Designing a minibinder against a Staphylococcus pseudintermedius DUF3168 protein

This site mixes greasy, aromatic and polar side chains on a sheet bordered by loops and a short helix. A binder must cover the nonpolar patches without stranding polar groups that give up their water. The target is a DUF3168 domain-containing protein from Staphylococcus pseudintermedius, possibly one domain of it, and the binder is a 63-residue miniprotein. All structures and outcomes here are computed, and none was measured experimentally.

Target sequence: MLSPQLQIYNYVFKKLQGYGASVIGVKDIKRTIPYPFYMVQRSQNTKSHETLDMYSGNISLMIHLYSLADDELKHDKYLRIADKIVSSPFNLDGYQVVTLSVDFKTLIDNTTNACLLHSVLTVEFKVY

Starting binder: DARIARIVSRFEELISQGNPRAALRYLRRQLRIAARRGDSPEIVHRLQQLRLYAITLLFRRNQ

Folding the sequences together gives this model.
Amino acid sequence: MLSPQLQIYNYVFKKLQGYGASVIGVKDIKRTIPYPFYMVQRSQNTKSHETLDMYSGNISLMIHLYSLADDELKHDKYLRIADKIVSSPFNLDGYQVVTLSVDFKTLIDNTTNACLLHSVLTVEFKVY
Amino acid sequence: DARIARIVSRFEELISQGNPRAALRYLRRQLRIAARRGDSPEIVHRLQQLRLYAITLLFRRNQ
């Protein structure tokens, strides 16, 4: 039985893959990935977990989206897709989950010869 | 490319030491050097993505 933290991560990662943008985890640094792409960041607070008998807690997930800055329409499309995925109901094995909040932040990254849009979705789930 | 391989190795070393801030500073320096050298777009793109990886690791939930 996988932890609810890992089940949420796996679900979101897999759902994002269905829409044409690349999806990577934070450990996939060995390959060059074309823009736009998502990077899904697992919660660092997986230290508290339970057996299948009982669980109650909050779990956070961050989704990063990187696009070239001149691709604003495509960036918005993929941002909305990520929002729909995390906001829609889904099931876990052995747990119930409810999305509590989705927070959006968009930054412009222009520190080199490429200008990028960088959005972060910070998602809070309640797990039972 | 031996130079890029050394950069990646140093970056990974800094990450493994738990120091993504130092890794970010290192990649920013390497990107500046790459620009002055006129490195190919492929090399610059590779270095950019290492920088983004460090930025992601530094991003915090309540910031």

The binder initially lays its third helix across the site, with its first helix against target Ile29 and its tail on the sheet. Each design mutates the template, the best binder so far, and is compared with it.

1. What do A5E in the first helix and R61V in the tail do? Prediction: binding is about unchanged, and the template stays. Binder position 5 makes no lasting contact as either residue. Arg61 has no steady partner either, and Val61 only grazes target Ser60, Met62, Thr122 and Glu124.

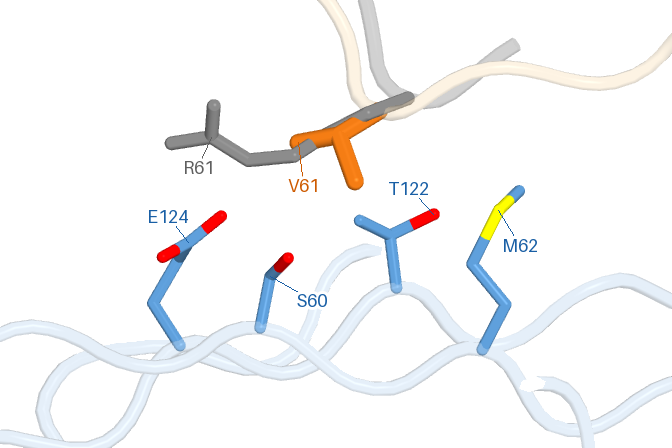
R61V beside target Ser60, Met62, Thr122 and Glu124, with the old side chain gray, the new one orange and target residues blue. In every panel, a dashed line is a polar contact in that particular model; some don't hold up in repeat predictions, and the text doesn't count them.

2. How does the tail respond to F59W? Prediction: the mutation is predicted to boost binding and enters the template. Binder Phe59 rests on target Met62, His64, His118 and Val120. Tryptophan keeps these and also reaches target Lys105 and Leu107, so its larger ring probably covers more of the sheet.

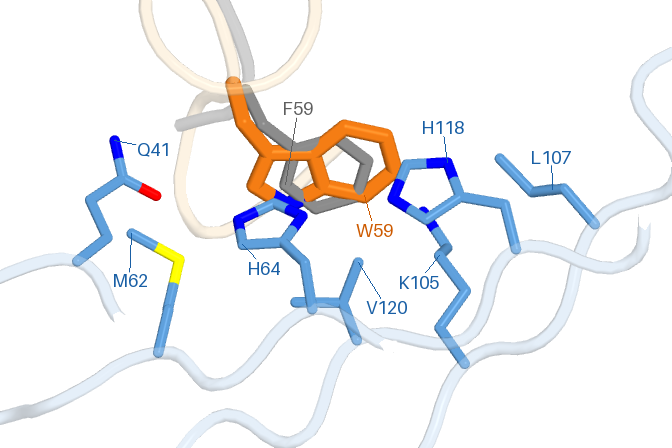
F59W with target Met62, His64, Lys105, Leu107, His118 and Val120.

3. What follows from Q49K in the third helix and Q63Y at the tail's end? Prediction: a large predicted loss, with no reliable placement of the binder. In the template, Gln49 touches target Thr32, Ile33 and Phe37 and hydrogen-bonds to the Ile33 backbone, while Gln63 bonds through its backbone to target Lys105. A charge near Phe37 may be costly, but either mutation could be responsible.

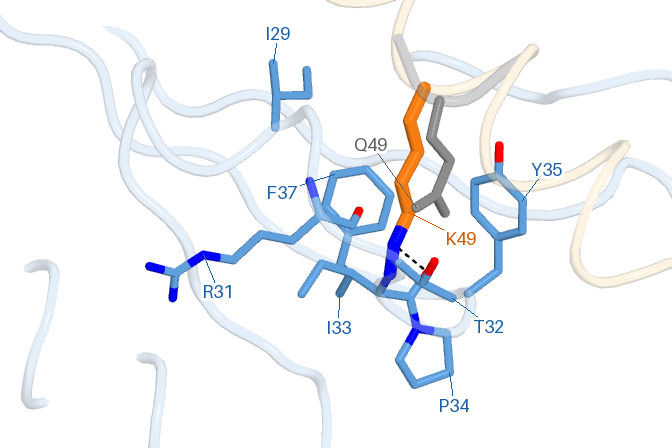
Q49K near target Thr32, Ile33 and Phe37.

4. What is the effect of R46H in the third helix? Prediction: it comes out ahead in the prediction and is kept. Binder Arg46 hydrogen-bonds to the backbones of target Ile29 and Lys30 and leans on Arg31. Histidine retains the Ile29 bond and lies against target Lys30 and Thr32. A compact, mostly neutral ring may suit this positively charged loop better, even though some contacts elsewhere lapse.

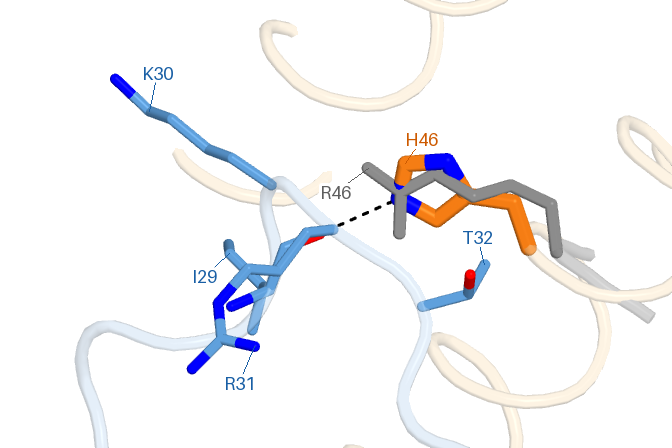
R46H with target Ile29, Lys30, Arg31 and Thr32.

5. How do S9D and E12L in the first helix fare with T56V in the third? Prediction: predicted affinity is higher, and all three are carried forward. Position 9 has no steady contact before or after. Leu12 replaces a charged side chain against target Ile29. Val56 trades threonine's hydrogen bond to target Tyr66 for nonpolar contact, staying on Met39 and His64 and keeping its backbone bond to Gln41. Both greasier residues plausibly help, but their shares cannot be separated.

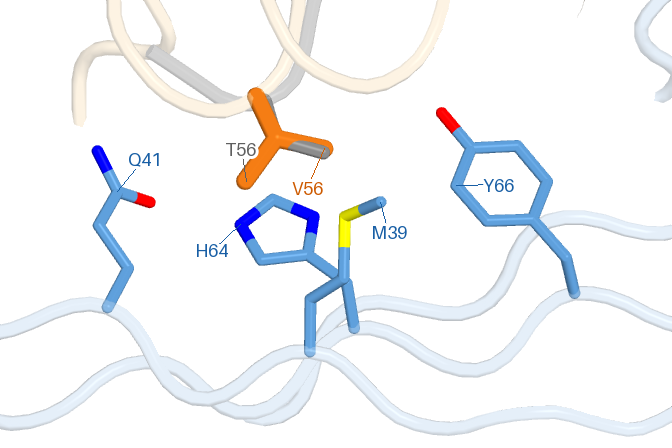
T56V among target Met39, Gln41, His64 and Tyr66.

6. What happens with R51H, L52S and V56A, all in the third helix? Prediction: binding is predicted to diminish sharply, and no dependable complex emerges. The template's Arg51 bonds to the target Thr111 backbone, Leu52 touches target Tyr66 and Thr112, and Val56 covers Met39, His64 and Tyr66. Shrinking all three probably hollows out the interface.

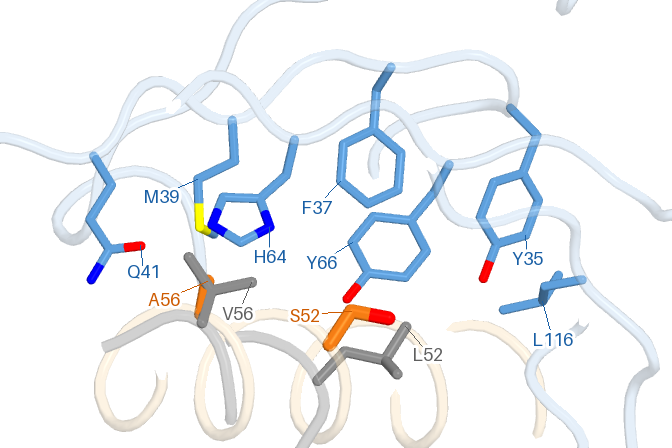
V56A and L52S near target Phe37, Met39, His64 and Tyr66.

7. Where does pairing L50Y with L52A lead? Prediction: the design falls far behind in the prediction. Binder Tyr50 keeps leucine's contact with target Ile29, bonds to its backbone and reaches Lys30. Ala52 still meets target Tyr66 but loses Thr112. The binder shifts, and its Val8, Phe11 and Leu12 come away from the target, perhaps because bulk is added in one place and removed in another.

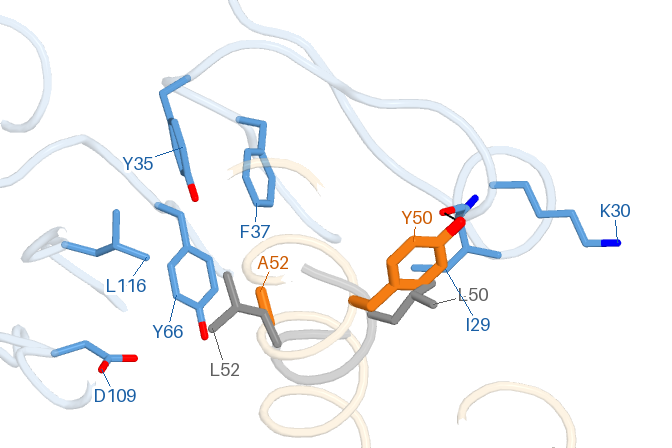
L52A and L50Y with target Ile29, Lys30 and Tyr66.

8. What does L12A do alone? Prediction: predicted affinity is lower, so leucine stays. Binder Leu12 sits against target Ile29, which alanine scarcely reaches. This suggests that covering Ile29 from the first helix is worthwhile.

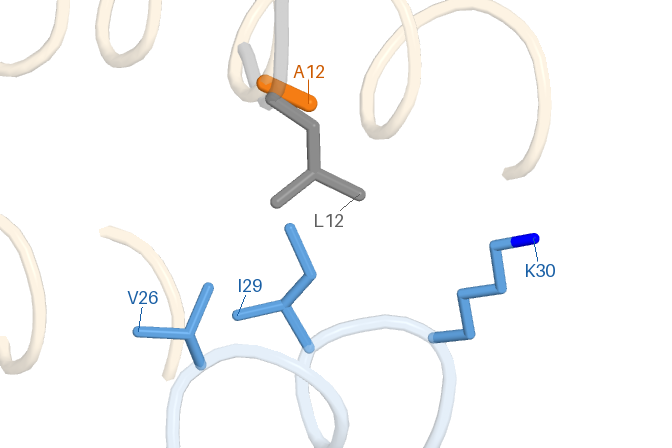
L12A beside target Val26, Ile29 and Lys30.

9. How do V8M, F11L and Q63L act together? Prediction: a large predicted loss. Binder Met8 adds target Ile29 to valine's contact with Lys30, but Leu11 loses the ring's contact with Ile29. In the tail, position 63 gives up its backbone bond to target Lys105, and Trp59 its backbone bond to Gln41. Either end of the binder could account for the result.

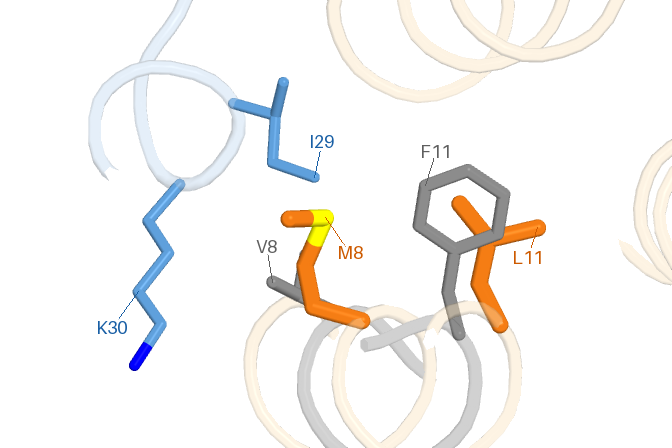
V8M and F11L with target Ile29 and Lys30.

10. What comes of Q49Y with L52N? Prediction: the pair is predicted to diminish binding greatly. Binder Tyr49 exchanges glutamine's bond to the target Ile33 backbone for one to Asp28, and touches Ile24, Ile29, Ile33 and Phe37. Asn52 bonds to target Tyr35 and stays on Tyr66 but leaves Thr112. The new bonds may not repay the cost of accommodating a large ring or burying an amide.

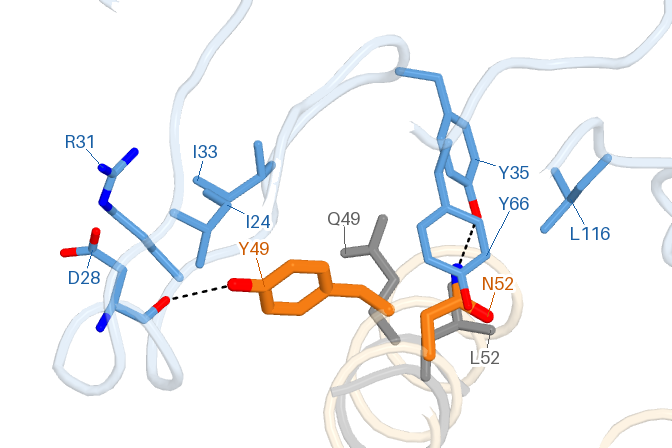
Q49Y and L52N with target Ile24, Asp28, Ile33, Tyr35 and Tyr66.

11. And R51Q with L52M? Prediction: the design is about level with the template, which stays. Binder Gln51 still touches target Thr111, without arginine's hydrogen bond. Met52 keeps leucine's contacts with target Tyr66 and Thr112 and adds Thr111 and Leu116. Both mutations may be tolerated, or one may offset the other.

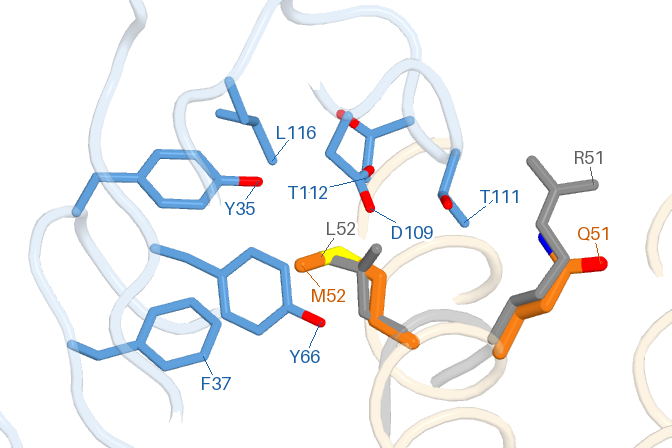
L52M and R51Q with target Tyr66, Thr111, Thr112 and Leu116.

12. What results from Q49E, R51Q and L57H? Prediction: predicted affinity is far lower, and the binding geometry becomes uncertain. The template's Gln49 bonds to the target Ile33 backbone, Arg51 bonds to that of Thr111, and Leu57 only brushes Gln41. R51Q appeared without net harm in design 11, so suspicion falls on the charge at position 49 or on His57.

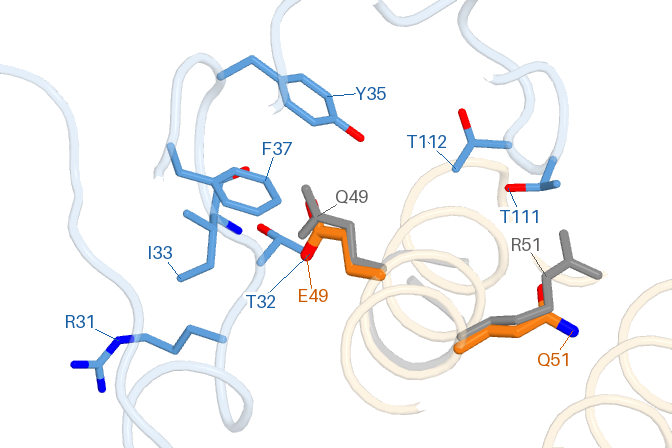
Q49E and R51Q, overlaid on the template's pose, near target Thr32, Ile33, Phe37 and Thr111.

13. How does Q49V fare with L57Q? Prediction: a predicted gain, and both join the template. Binder Val49 gives up glutamine's contacts with target Thr32 and Ile33 and settles against Phe37, while binder His45 now bonds to the Ile33 backbone. Position 57 skims target Gln41 as either residue. A small nonpolar group on Phe37 is an appealing explanation, though it is not tested alone.

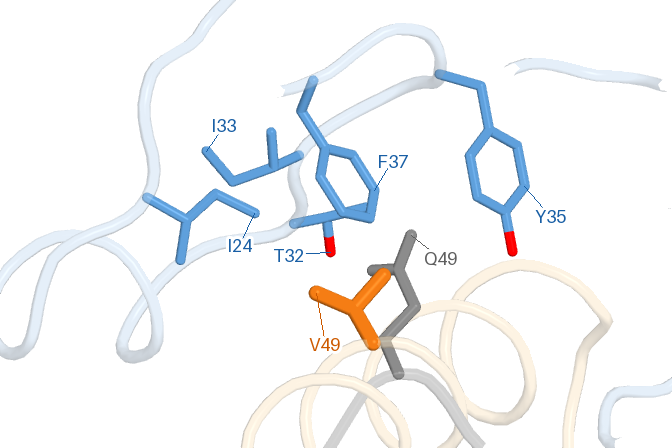
Q49V with target Thr32, Ile33 and Phe37.

14. What does L50N do in the third helix? Prediction: binding is essentially unchanged, and the mutation is not adopted here. Like leucine, binder Asn50 lies against target Ile29, and it adds a hydrogen bond to that residue's backbone. The bond may just compensate for the less greasy side chain.

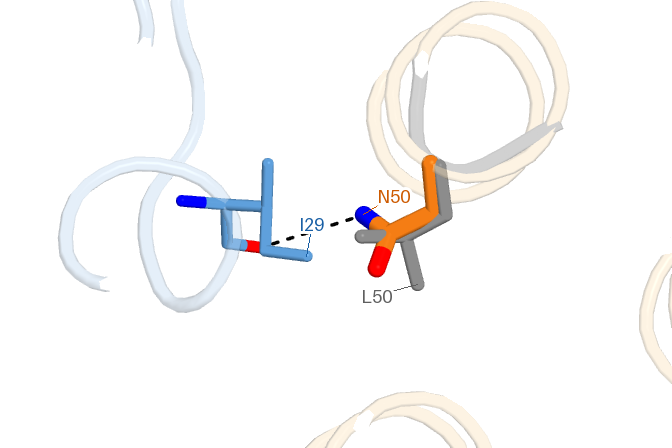
L50N beside target Ile29.

15. What if L50N comes with S16L in the first helix? Prediction: the pair comes out ahead in the prediction and is retained. Binder Ser16 has no lasting contact, whereas Leu16 lightly touches target Val26. Asn50 remains on Ile29, without the backbone bond. Binder Val8 now reaches target Ile29, and Asp9 forms a salt bridge with Lys30. Since L50N alone is neutral, Leu16 or the combination probably seats the first helix better.

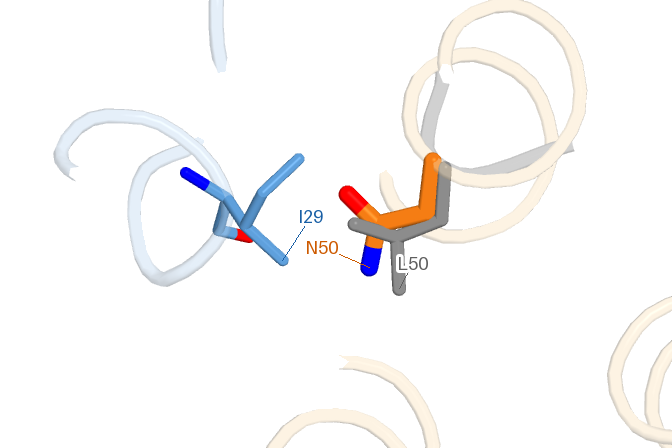
L50N next to target Ile29.

16. What does R51F do? Prediction: it is predicted to diminish binding severely, leaving no trustworthy arrangement of the two chains. Binder Arg51 lies along target Thr111 and hydrogen-bonds to it. Gln51 lacked such a bond in design 11 without net harm, so the trouble may be a rigid, nonpolar ring against this polar loop.

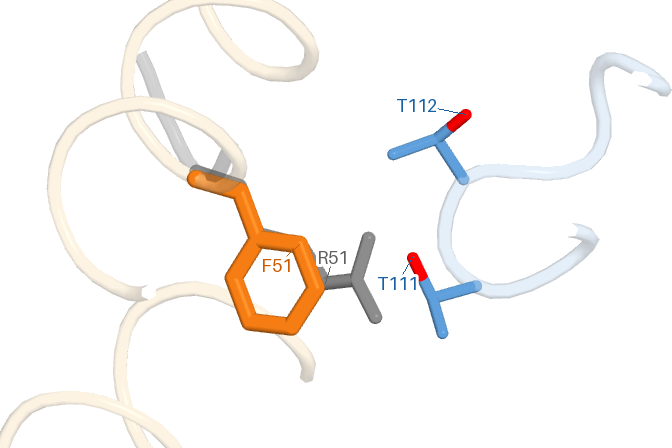
R51F near target Thr111 and Thr112.

17. How do F11Y, Q48M and Y53F combine? Prediction: far behind in the prediction, with the binder's position unresolved. In the template, Phe11 touches target Ile29, Gln48 touches Thr112, and Tyr53 spans Ile24, Gly25, Val26, Ile29 and Met39. The mutations add a hydroxyl, remove an amide and remove a hydroxyl, respectively, and this design cannot tell their effects apart.

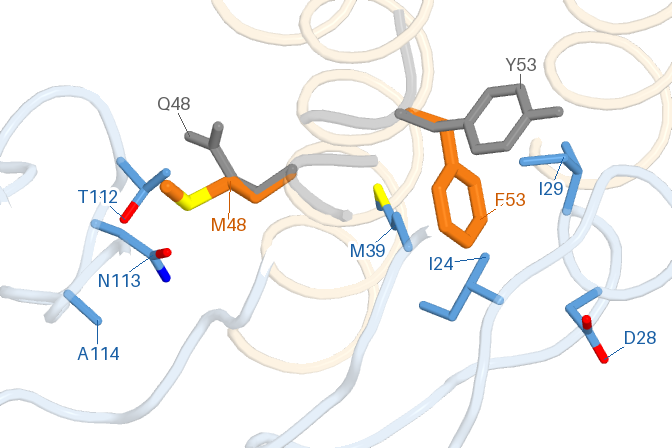
Y53F and Q48M, overlaid on the template's pose, with target Ile24, Ile29, Met39 and Thr112.

18. What does Q48M do by itself? Prediction: a large predicted loss, again without a credible complex. Binder Gln48 rests on target Thr112 and has hydrogen-bonded to that loop in earlier templates, so its amide may matter, although the present contact alone does not explain so steep a drop. Q48M could account for design 17, leaving F11Y and Y53F unjudged.

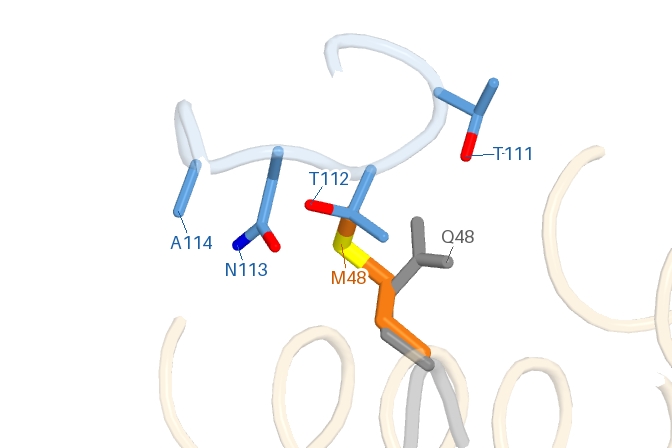
Q48M, overlaid on the template's pose, near target Thr111, Thr112 and Asn113.

Design 15 is the best overall, carrying S9D, E12L, S16L, R46H, Q49V, L50N, T56V, L57Q and F59W. Its modelled interface is confident, and its predicted binding is far better than the starting binder's.

Final binder: DARIARIVDRFLELILQGNPRAALRYLRRQLRIAARRGDSPEIVHHLQVNRLYAIVQLWRRNQ

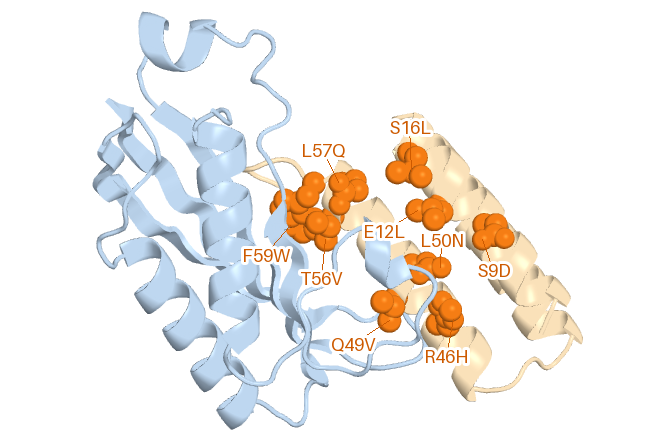
The final complex, with the target pale blue, the binder pale orange and side chains that differ from the start shown as orange spheres.

The predictions favor a binder that covers this target's nonpolar patches and keeps polar side chains along its loops. Single mutations support tryptophan at binder position 59 on the sheet around target Met62, Leu107 and Val120, leucine over alanine at 12 against Ile29, and histidine at 46 beside Lys30. They also support keeping Gln48 and Arg51 at the target's Thr111–Thr112 loop, where methionine and phenylalanine, respectively, should be avoided.

Combined mutations point less firmly to valine at binder position 49 on target Phe37, leucine or methionine at 52 on Tyr66, valine at 56 over Met39 and His64, and leucine at 16 near Val26. Binder Phe11 and Tyr53 cover target Ile29 in the best model, and position 50 accepts leucine or asparagine. Charged or bulky residues at 49 and small or polar ones at 52 appear only in designs with large predicted losses, so they are best avoided, though none was tested alone.